The target is a DUF1254 domain-containing protein from a Flavobacteriaceae bacterium, and the binder is a 74-residue minibinder. The chemical problem is one of mixed surfaces: the site joins a greasy, aromatic-rich face of β-strands to polar loops and scattered charges. A binder must cover the first without leaving the second unsatisfied. The structures and binding effects discussed here are all computed predictions; none is a measurement.

The target sequence is: MKNDHNINDNELKFYNLPSDKSKVVVMPNPDFLYVVSFYDLRNGPLNLTGKMPDSTYWSISFYKSNTINWYVKNDKEFKDNHLNIVLSKSTVDLDLNSSTIIKSPDEKGVILIRILIEKKDEESIKFYKSIQKSISLKRIL

The starting binder sequence is: QEKFKIYFRFEDDKILEIEVDGNSEELLFALIQLLELLNPGPDGDYGPPARPNLSPETRKEIQEIAKKLMDYLS

The two are predicted to dock like this:
């Protein structure tokens, strides 16, 4: 049985919009959907994919295990809304069609994705939650 | 279900004492909020909404708590 303290590496967690029930909330942003993972590159690179919205702000951040942010890009800094990142510790020699290859400074860290929901009607929330759930993180074999 | 408690103080740009009492996923969410509070990122992308300015002393205290929480969860 999984220990309640352990968060599995390389497994995405999808959060609902923040609520008043948060146990630790220092200046929470109530308008973001979050996707988060600890990552571990010791067994090879990871491919982060998703069809991101073209109608609202979104961003991707990577953090070191010492809490320092080492990568951040928002929606305006991407060529299009088809997210396809290969996260690797080592140089990747393979032709990874249409992927953006990002070299991690360390073997472990944190991935954080934020998707802004401006209008909180039921249809908008349903739409952006479906985008959130489309995001995938997988080991490259 | 075990619980993890941390205390920090944040008042007038200082750390407030709050209790984090939740399962691992709730603690991970708390960690993420602390990471966002700390980090403008290499390119300075904060995204909306704007984050508060933190004194160097308060930043250091928050970073120590976030590091402890990250170590606990990983």
């Amino acid at each position: 049985m999984k220990n309640d303290h352990n968060i599995n590496d390389n497994e995405l967690k999808f959060y609902n919009l923040p609520s008043d029930k948060s146990k630790v909330v220092v200046m929470p942003n109530p308008d973001f959907l979050y996707v988060v993972s600890f990552y571990d590159l010791r067994n090879g690179p990871l491919n982060l994919t998703g069809k991101m919205p073209d109608s609202t702000y979104w961003s991707i951040s990577f953090y070191k295990s010492n809490t320092i942010n080492w990568y951040v890009k928002n929606d305006k800094e991407f060529k299009d809304n088809h997210l396809n990142i290969v996260l690797s510790k080592s140089t990747v020699d393979l032709d990874l069609n249409s992927s953006t290859i990002i070299k991690s400074p360390d073997e472990k860290g944190v991935i954080l994705i934020r998707i802004l929901i401006e209008k909180k009607d039921e249809e908008s929330i349903k739409f952006y939650k479906s985008i959130q759930k489309s995001i995938s993180l997988k080991r490259i074999l | 279900q075990e619980k993890f408690k941390i205390y920090f103080r944040f008042e007038d740009d200082k750390i407030l004492e709050i209790e984090v009492d939740g399962n691992s996923e709730e603690l991970l969410f708390a960690l993420i909020q602390l990471l966002e509070l700390l980090n403008p990122g290499p390119d300075g992308d904060y995204g909306p909404p704007a984050r508060p300015n933190l004194s160097p002393e308060t930043r250091k205290e928050i970073q120590e708590i976030a590091k402890k929480l990250m170590d606990y969860l990983s």

On the target, Y34, V36, F38, V110 and L112 form the nonpolar strand surface, S65 to N69 form a polar loop, and K13 and R114 supply positive charge. The binder's first helix places L28, L31, I32 and L35 over the strands, its second helix adds K67, M70 and L73, and N39 reaches the polar loop from the connection between them. Each candidate below is compared with the incumbent, the best design so far, and replaces it only if its predicted binding is better.

The first candidate combines E19→K, E26→Q and L28→D, and it is predicted to be severely damaging. In the incumbent, L28 on helix 1 lies against the target's I7, K13, V36 and F38. D28 instead hydrogen-bonds to Y15 and loses the strand contacts, while K19 and Q26 gain little and the binder shifts. A likely reason is that a short, charged side chain cannot replace leucine on a nonpolar surface.

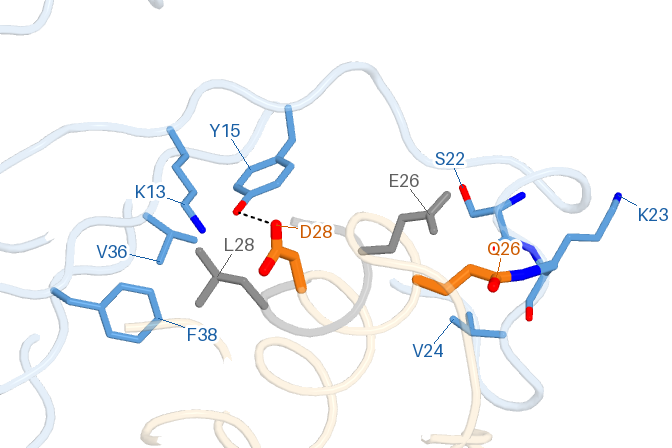
Binder mutations L28→D and E26→Q near target residues K13, Y15, V36 and F38, with the old side chains gray, the new ones orange and the target blue. Each close-up shows one of several predicted models, with close polar atoms joined by dashes; only those that persist from model to model count as bonds in the text.

N39→W and P49→S come next, and predicted binding is essentially unchanged. N39 sits in the loop after helix 1, where its side chain hydrogen-bonds to the backbone of T67 and N69. W39 gives up those bonds but lies against S59, S61, V72 and R114, and S49 gains a hydrogen bond to N29. The broad aromatic surface probably compensates for the lost polar contacts.

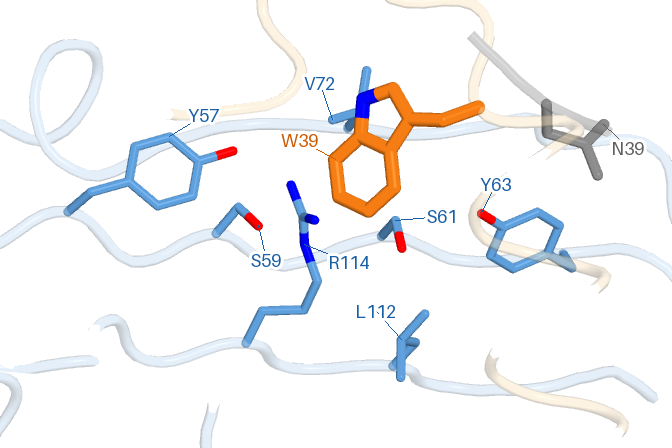
Binder mutation N39→W among target residues S59, S61, V72 and R114.

With I18→V and L28→Y, predicted affinity falls. Y28 still reaches K13, V36 and F38 and adds Y15, but it loses I7. Nearby, E25 loses its salt bridge with K13, and V18 no longer touches V24. Tyrosine's polar hydroxyl may suit this greasy contact poorly, though I18→V could share the blame.

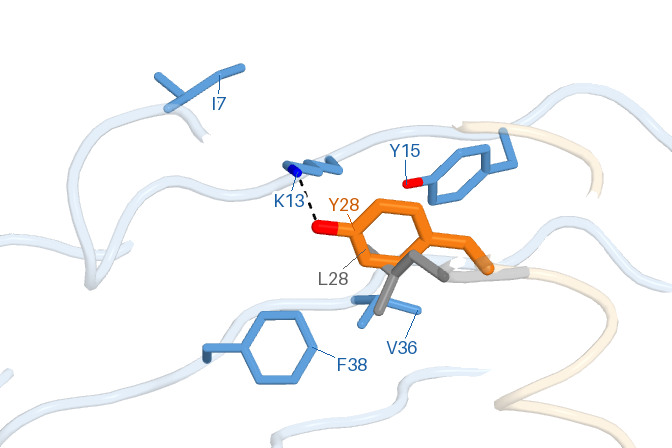
Binder mutation L28→Y near target residues K13, Y15, V36 and F38.

The next candidate carries L28→E and P49→E, and the predicted effect is strongly negative. E28 forms a salt bridge with K13 and a hydrogen bond to Y15, yet its contacts with V36 and F38 disappear and the binder shifts. E49, like P49, has no steady contact. The new polar interactions apparently do not repay the loss of nonpolar cover.

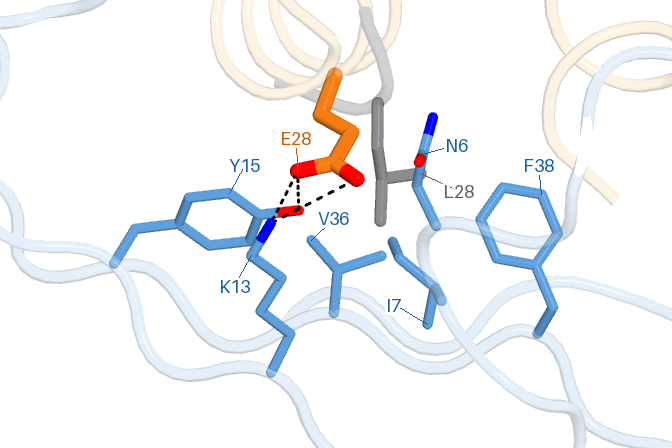
Binder mutation L28→E near target residues K13, Y15, V36 and F38.

F8→L, L28→F and L37→T together are predicted to be tolerated, with no clear change in affinity. F28 keeps all of leucine's contacts with I7, K13, V36 and F38 and adds S37. L8 and T37 both still touch V26, as the original residues do. Phenylalanine is bulkier than leucine but remains nonpolar, which plausibly explains why position 28 accepts it here.

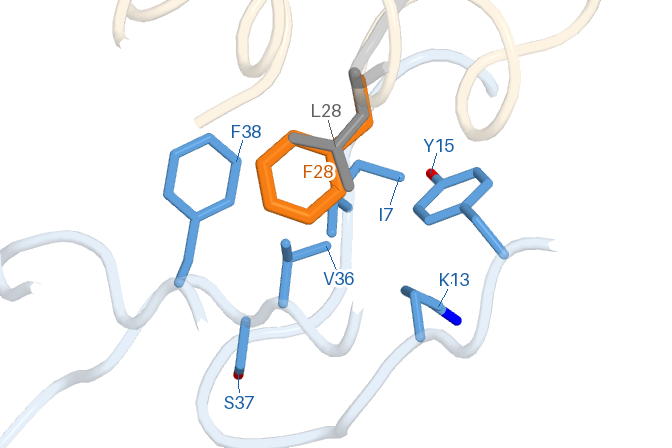
Binder mutation L28→F near target residues I7, K13, V36 and F38.

The combination of L31→S, A66→P and K67→L is predicted to be severely damaging. In the incumbent, L31 covers F38 from helix 1, while K67 on helix 2 lies along S65 and N66 and A66 only grazes T67. The model finds no reliable placement for the new binder, so its contacts cannot be compared. Losing a nonpolar side chain at 31 and putting proline within a helix are both plausible causes, and this candidate cannot separate them.

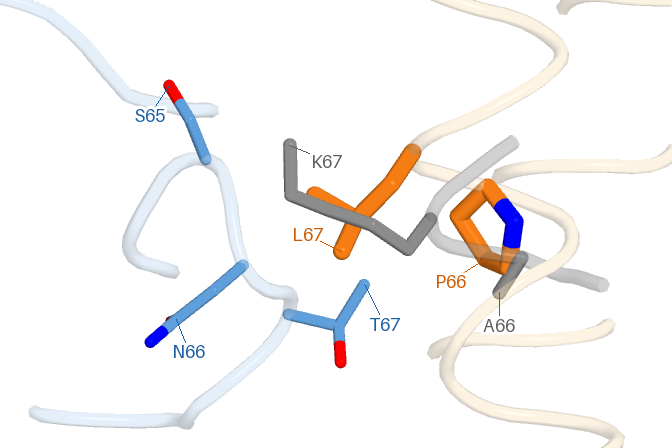
Binder mutations K67→L and A66→P beside target residues S65, N66 and T67.

V20→H and P48→M leave predicted binding unchanged. H20, on strand 2, gains contact with H5, whereas M48 loses the slight touch that P48 makes with N29 and R114. Elsewhere F29 gains P28, but K67 loses N66 and M70 loses T67. These modest exchanges plausibly offset one another.

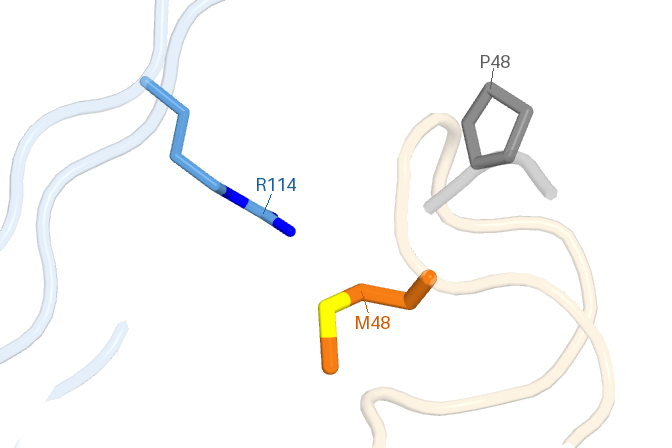
Binder mutation P48→M near target residue R114, with the old binder laid onto the new pose.

For Y46→V, G47→Y and L73→S, predicted binding is reduced. Y47 gains F32, Y57 and L116 and forms a backbone hydrogen bond to R114, a bond that Y46 makes in the incumbent. S73, near the end of helix 2, keeps F38 and its backbone bond with I7 but loses side-chain packing on I7. M70 also loses F38. The contacts do not show which mutation is responsible, and the aromatic gains at 47 evidently do not rescue the set.

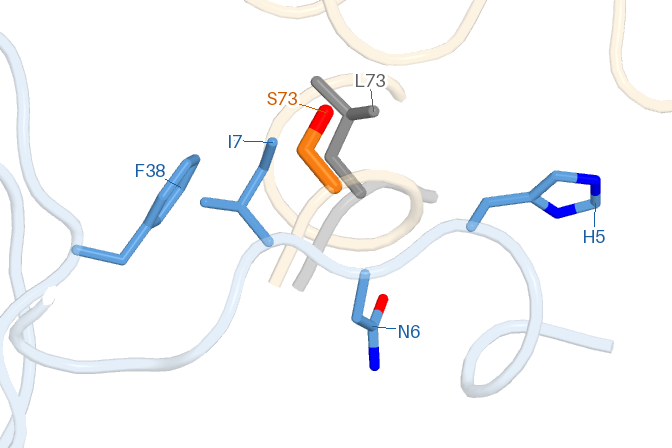
Binder mutation L73→S near target residues H5, I7 and F38.

Y46→P, G47→L and S74→N are predicted to be advantageous as a set. P46 lies against Y57, replacing the backbone bond from Y46 to R114. L47 contacts N29 and D31 and forms a backbone hydrogen bond to N29, where G47 has only a glancing touch on R114. N74 keeps S74's contact with F38 and adds hydrogen bonds to D9, K108 and the backbone of I7. More nonpolar surface in the loop and a hydrogen-bonding amide at the end of the chain could each contribute, but their shares are unknown. This candidate becomes the incumbent, so all three mutations are carried forward.

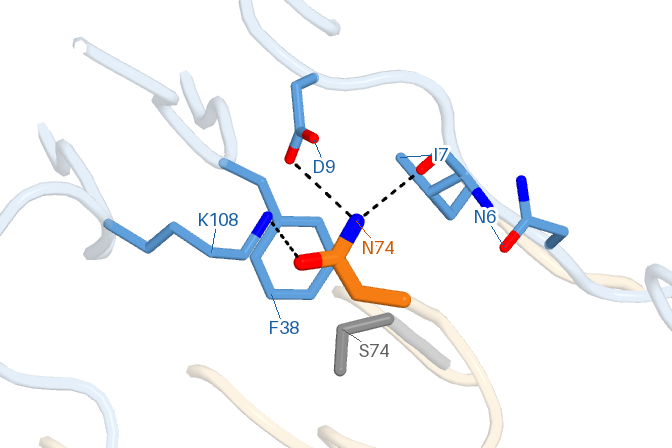
Binder mutation S74→N near target residues I7, D9, F38 and K108.

On this new background, L28→E and N39→K are predicted to be severely damaging. E28 again pairs with K13 and Y15 while losing V36 and F38. K39 gives up Y63, I68, N69 and the hydrogen bonds to the loop backbone, gaining one to S61. It also brings its positive charge close to R114, a likely source of repulsion on top of the acid at 28.

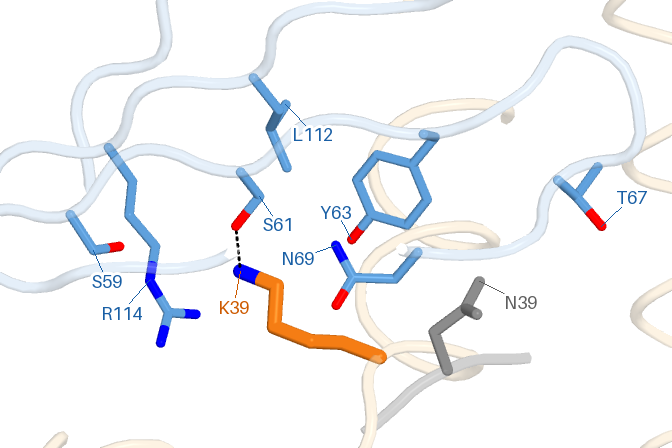
Binder mutation N39→K among target residues S61, Y63, N69 and R114.

E2→N, F8→M and L73→T leave predicted affinity about where it was. N2 removes a negative charge that sits close to D4, and M8 only brushes V25, which F8 covers. T73 loses H5 and side-chain packing on I7, but keeps F38 and the backbone bond with I7. The retained contacts may be enough for this edge of the interface.

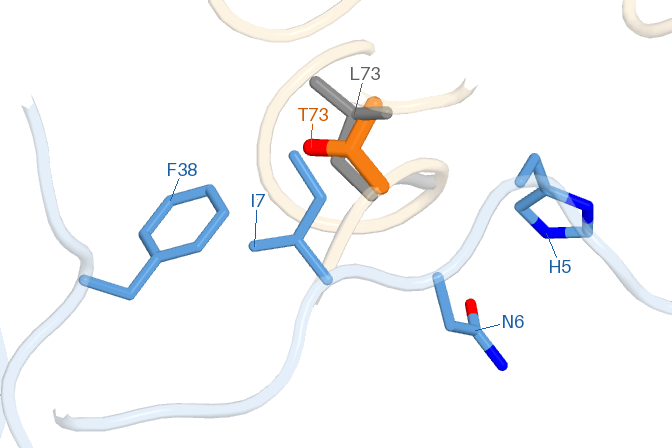
Binder mutation L73→T near target residues H5, I7 and F38.

When E2→F, N23→D and L31→R are combined, the predicted effect is strongly negative. Once more no reliable placement emerges, so there are no new contacts to read. In the incumbent, L31 covers F38, while N23 and E2 sit at the margin near H5 and D4. A charged arginine facing the phenylalanine is a reasonable suspect, but the other two mutations are not excluded.

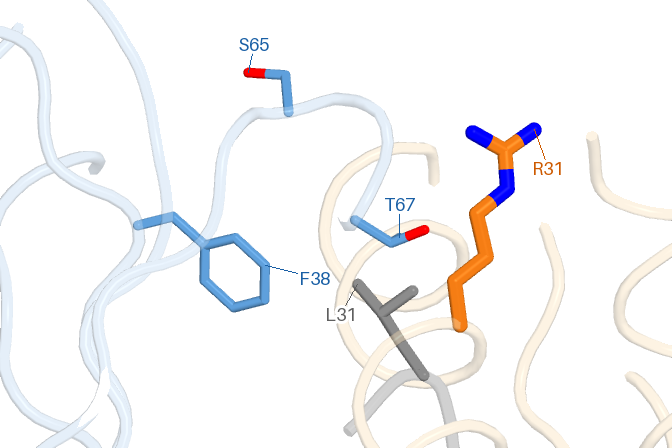
Binder mutation L31→R near target residues F38, S65 and T67.

V20→Q, F29→M and D43→F are predicted to be tolerated. M29, on helix 1, keeps Y15 and Y34 but loses P28. F43 keeps the backbone hydrogen bond to N74 and loses the one to Y57, while Q20 merely skims K23, V24 and V25. Methionine is flexible and nonpolar, which may be why it serves adequately in place of phenylalanine.

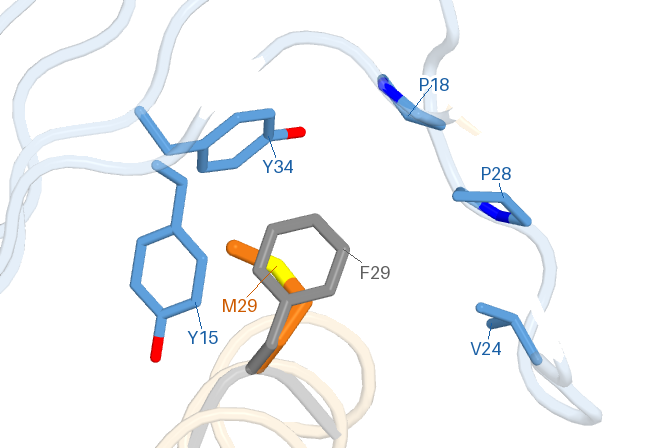
Binder mutation F29→M near target residues Y15, P28 and Y34.

D21→W with L73→P brings no appreciable change in predicted binding. P73 loses every steady contact of L73, including the backbone bond with I7, and W21 finds no lasting partner. The binder shifts, with L28 gaining Y15 and M70 gaining T67. The interface seemingly does not depend on L73's contacts, although the shift may hide a cost.

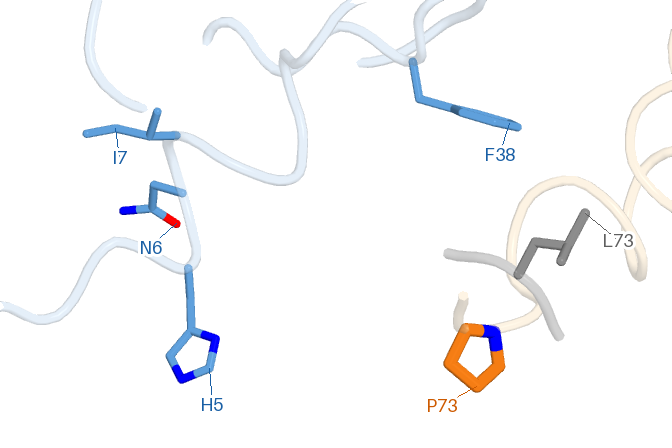
Binder mutation L73→P near target residues H5, I7 and F38.

Predicted affinity falls with F29→L and N39→M. L29 keeps Y15 and Y34 but not P28. M39 rests on R114, losing Y63, I68, N69 and the hydrogen bonds to the loop backbone. Methionine cannot replace asparagine's polar bonds, a plausible part of the loss, though F29→L may contribute.

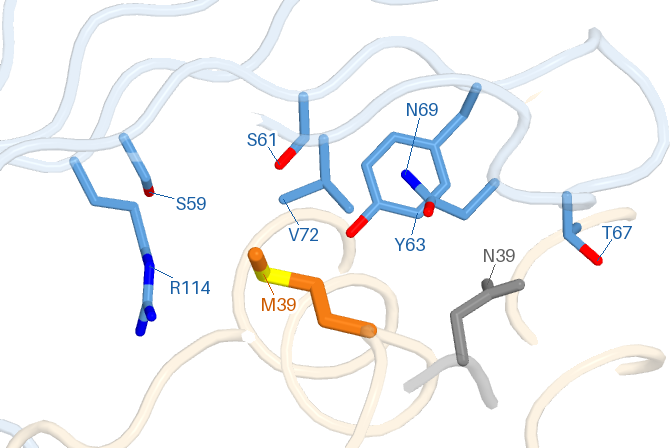
Binder mutation N39→M among target residues Y63, T67, N69 and R114.

L73→F and N74→Q together are predicted to be neutral. F73 retains H5, I7 and F38, and its backbone now bonds to H5. Q74 keeps F38 but exchanges the hydrogen bonds to I7, D9 and K108 for one to S65. Both replacements preserve the general character of the original side chain, which may explain the tolerance.

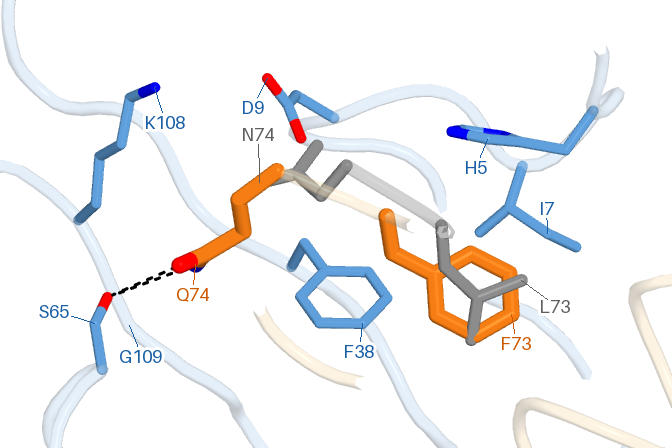
Binder mutations N74→Q and L73→F near target residues H5, I7, D9, F38 and K108.

The pair F29→I and G44→D is predicted to improve binding. I29 keeps P28 but loses Y15 and Y34, and D44 makes only light contact with Y57, N74 and K76. The binder also shifts, and M70 gains T67. The negative charge of D44 near K76 may help, but the listed contacts do not really account for the gain or divide it between the mutations. Both are carried forward in the new incumbent.

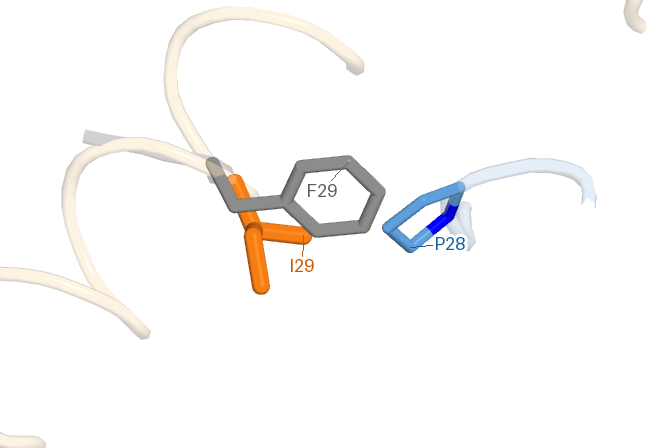
Binder mutation F29→I near target residue P28, with the old binder laid onto the new pose.

E17→R and N39→S are predicted to be damaging. R17, like E17, has no steady partner. S39 retains only N69, losing Y63, I68 and the hydrogen bonds to the loop backbone, and Q63 loses its bond to T67. Serine is probably too short to do asparagine's work.

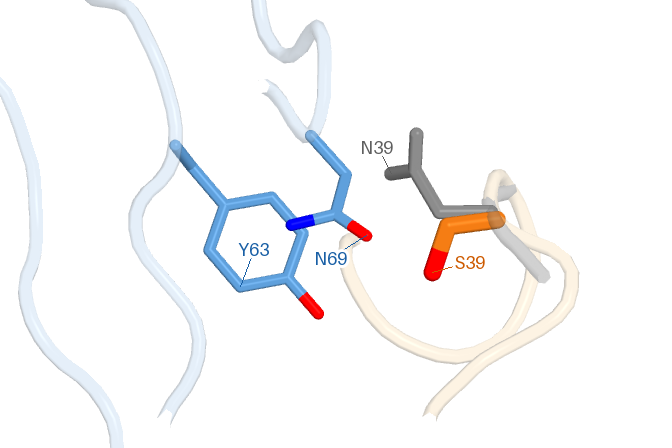
Binder mutation N39→S near target residues Y63 and N69, with the old binder laid onto the new pose.

E25→D and Y72→K leave predicted binding unchanged. D25 gains a salt bridge with K13 and a backbone hydrogen bond to Y15, while position 72 has no steady contact before or after. The added charge pair evidently brings little net benefit, perhaps because it lies at the solvent-exposed edge.

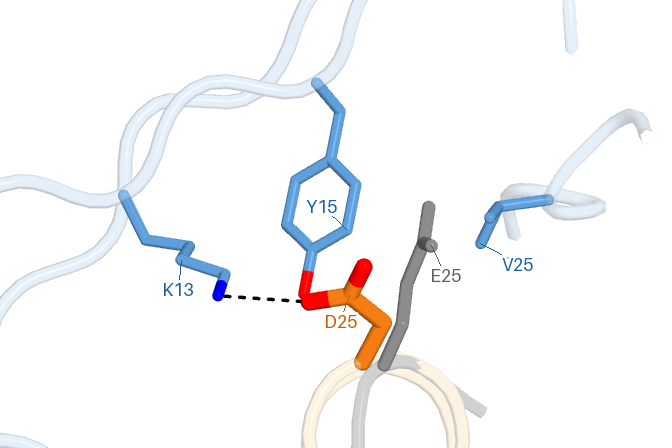
Binder mutation E25→D near target residues K13 and Y15, with the old binder laid onto the new pose.

The best design overall is therefore the incumbent carrying Y46→P, G47→L, S74→N, F29→I and G44→D, and it is predicted to bind better than the starting design. Its sequence is: QEKFKIYFRFEDDKILEIEVDGNSEELLIALIQLLELLNPGPDDDPLPPARPNLSPETRKEIQEIAKKLMDYLN

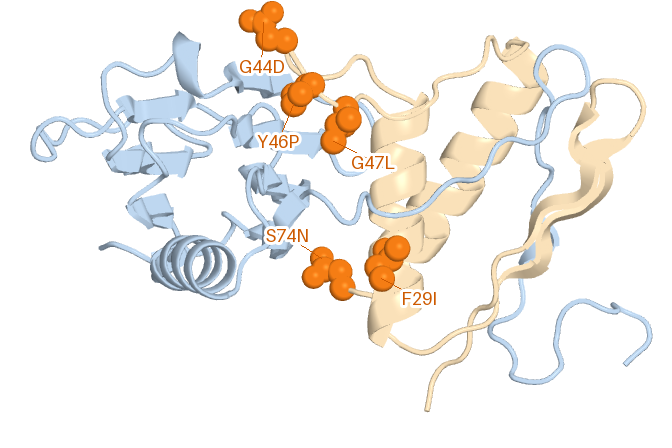
The whole final complex, with the target pale blue, the binder pale orange and the side chains that differ from the start shown as orange spheres.

The predictions favor a binder that keeps a nonpolar helix face over the target's strands. Position 28 needs a greasy side chain: leucine serves, phenylalanine is tolerated, and every candidate with an acid there is severely damaged, even when the acid pairs with K13. Leucine is also the safer choice at 31, since the serine and arginine candidates both fail badly, albeit with other mutations present. I32 and L35 extend this cover to Y34, V36, L112, Y63 and V110 but are not tested.

At 39, asparagine suits the polar loop. Tryptophan is tolerated, whereas the lysine, methionine and serine candidates all fare worse in company with other mutations. E36 and D45 are modelled in salt bridges with R114, so acids are reasonable there, though also untested. Proline at 46 and leucine at 47 belong to an advantageous set, as does asparagine at 74, and isoleucine at 29 belongs to another with aspartate at 44; none has been credited alone. Positions 8, 20 and 73 appear more permissive. Above all, the predictions advise against trading nonpolar contact at the center for a new charge pair at the edge.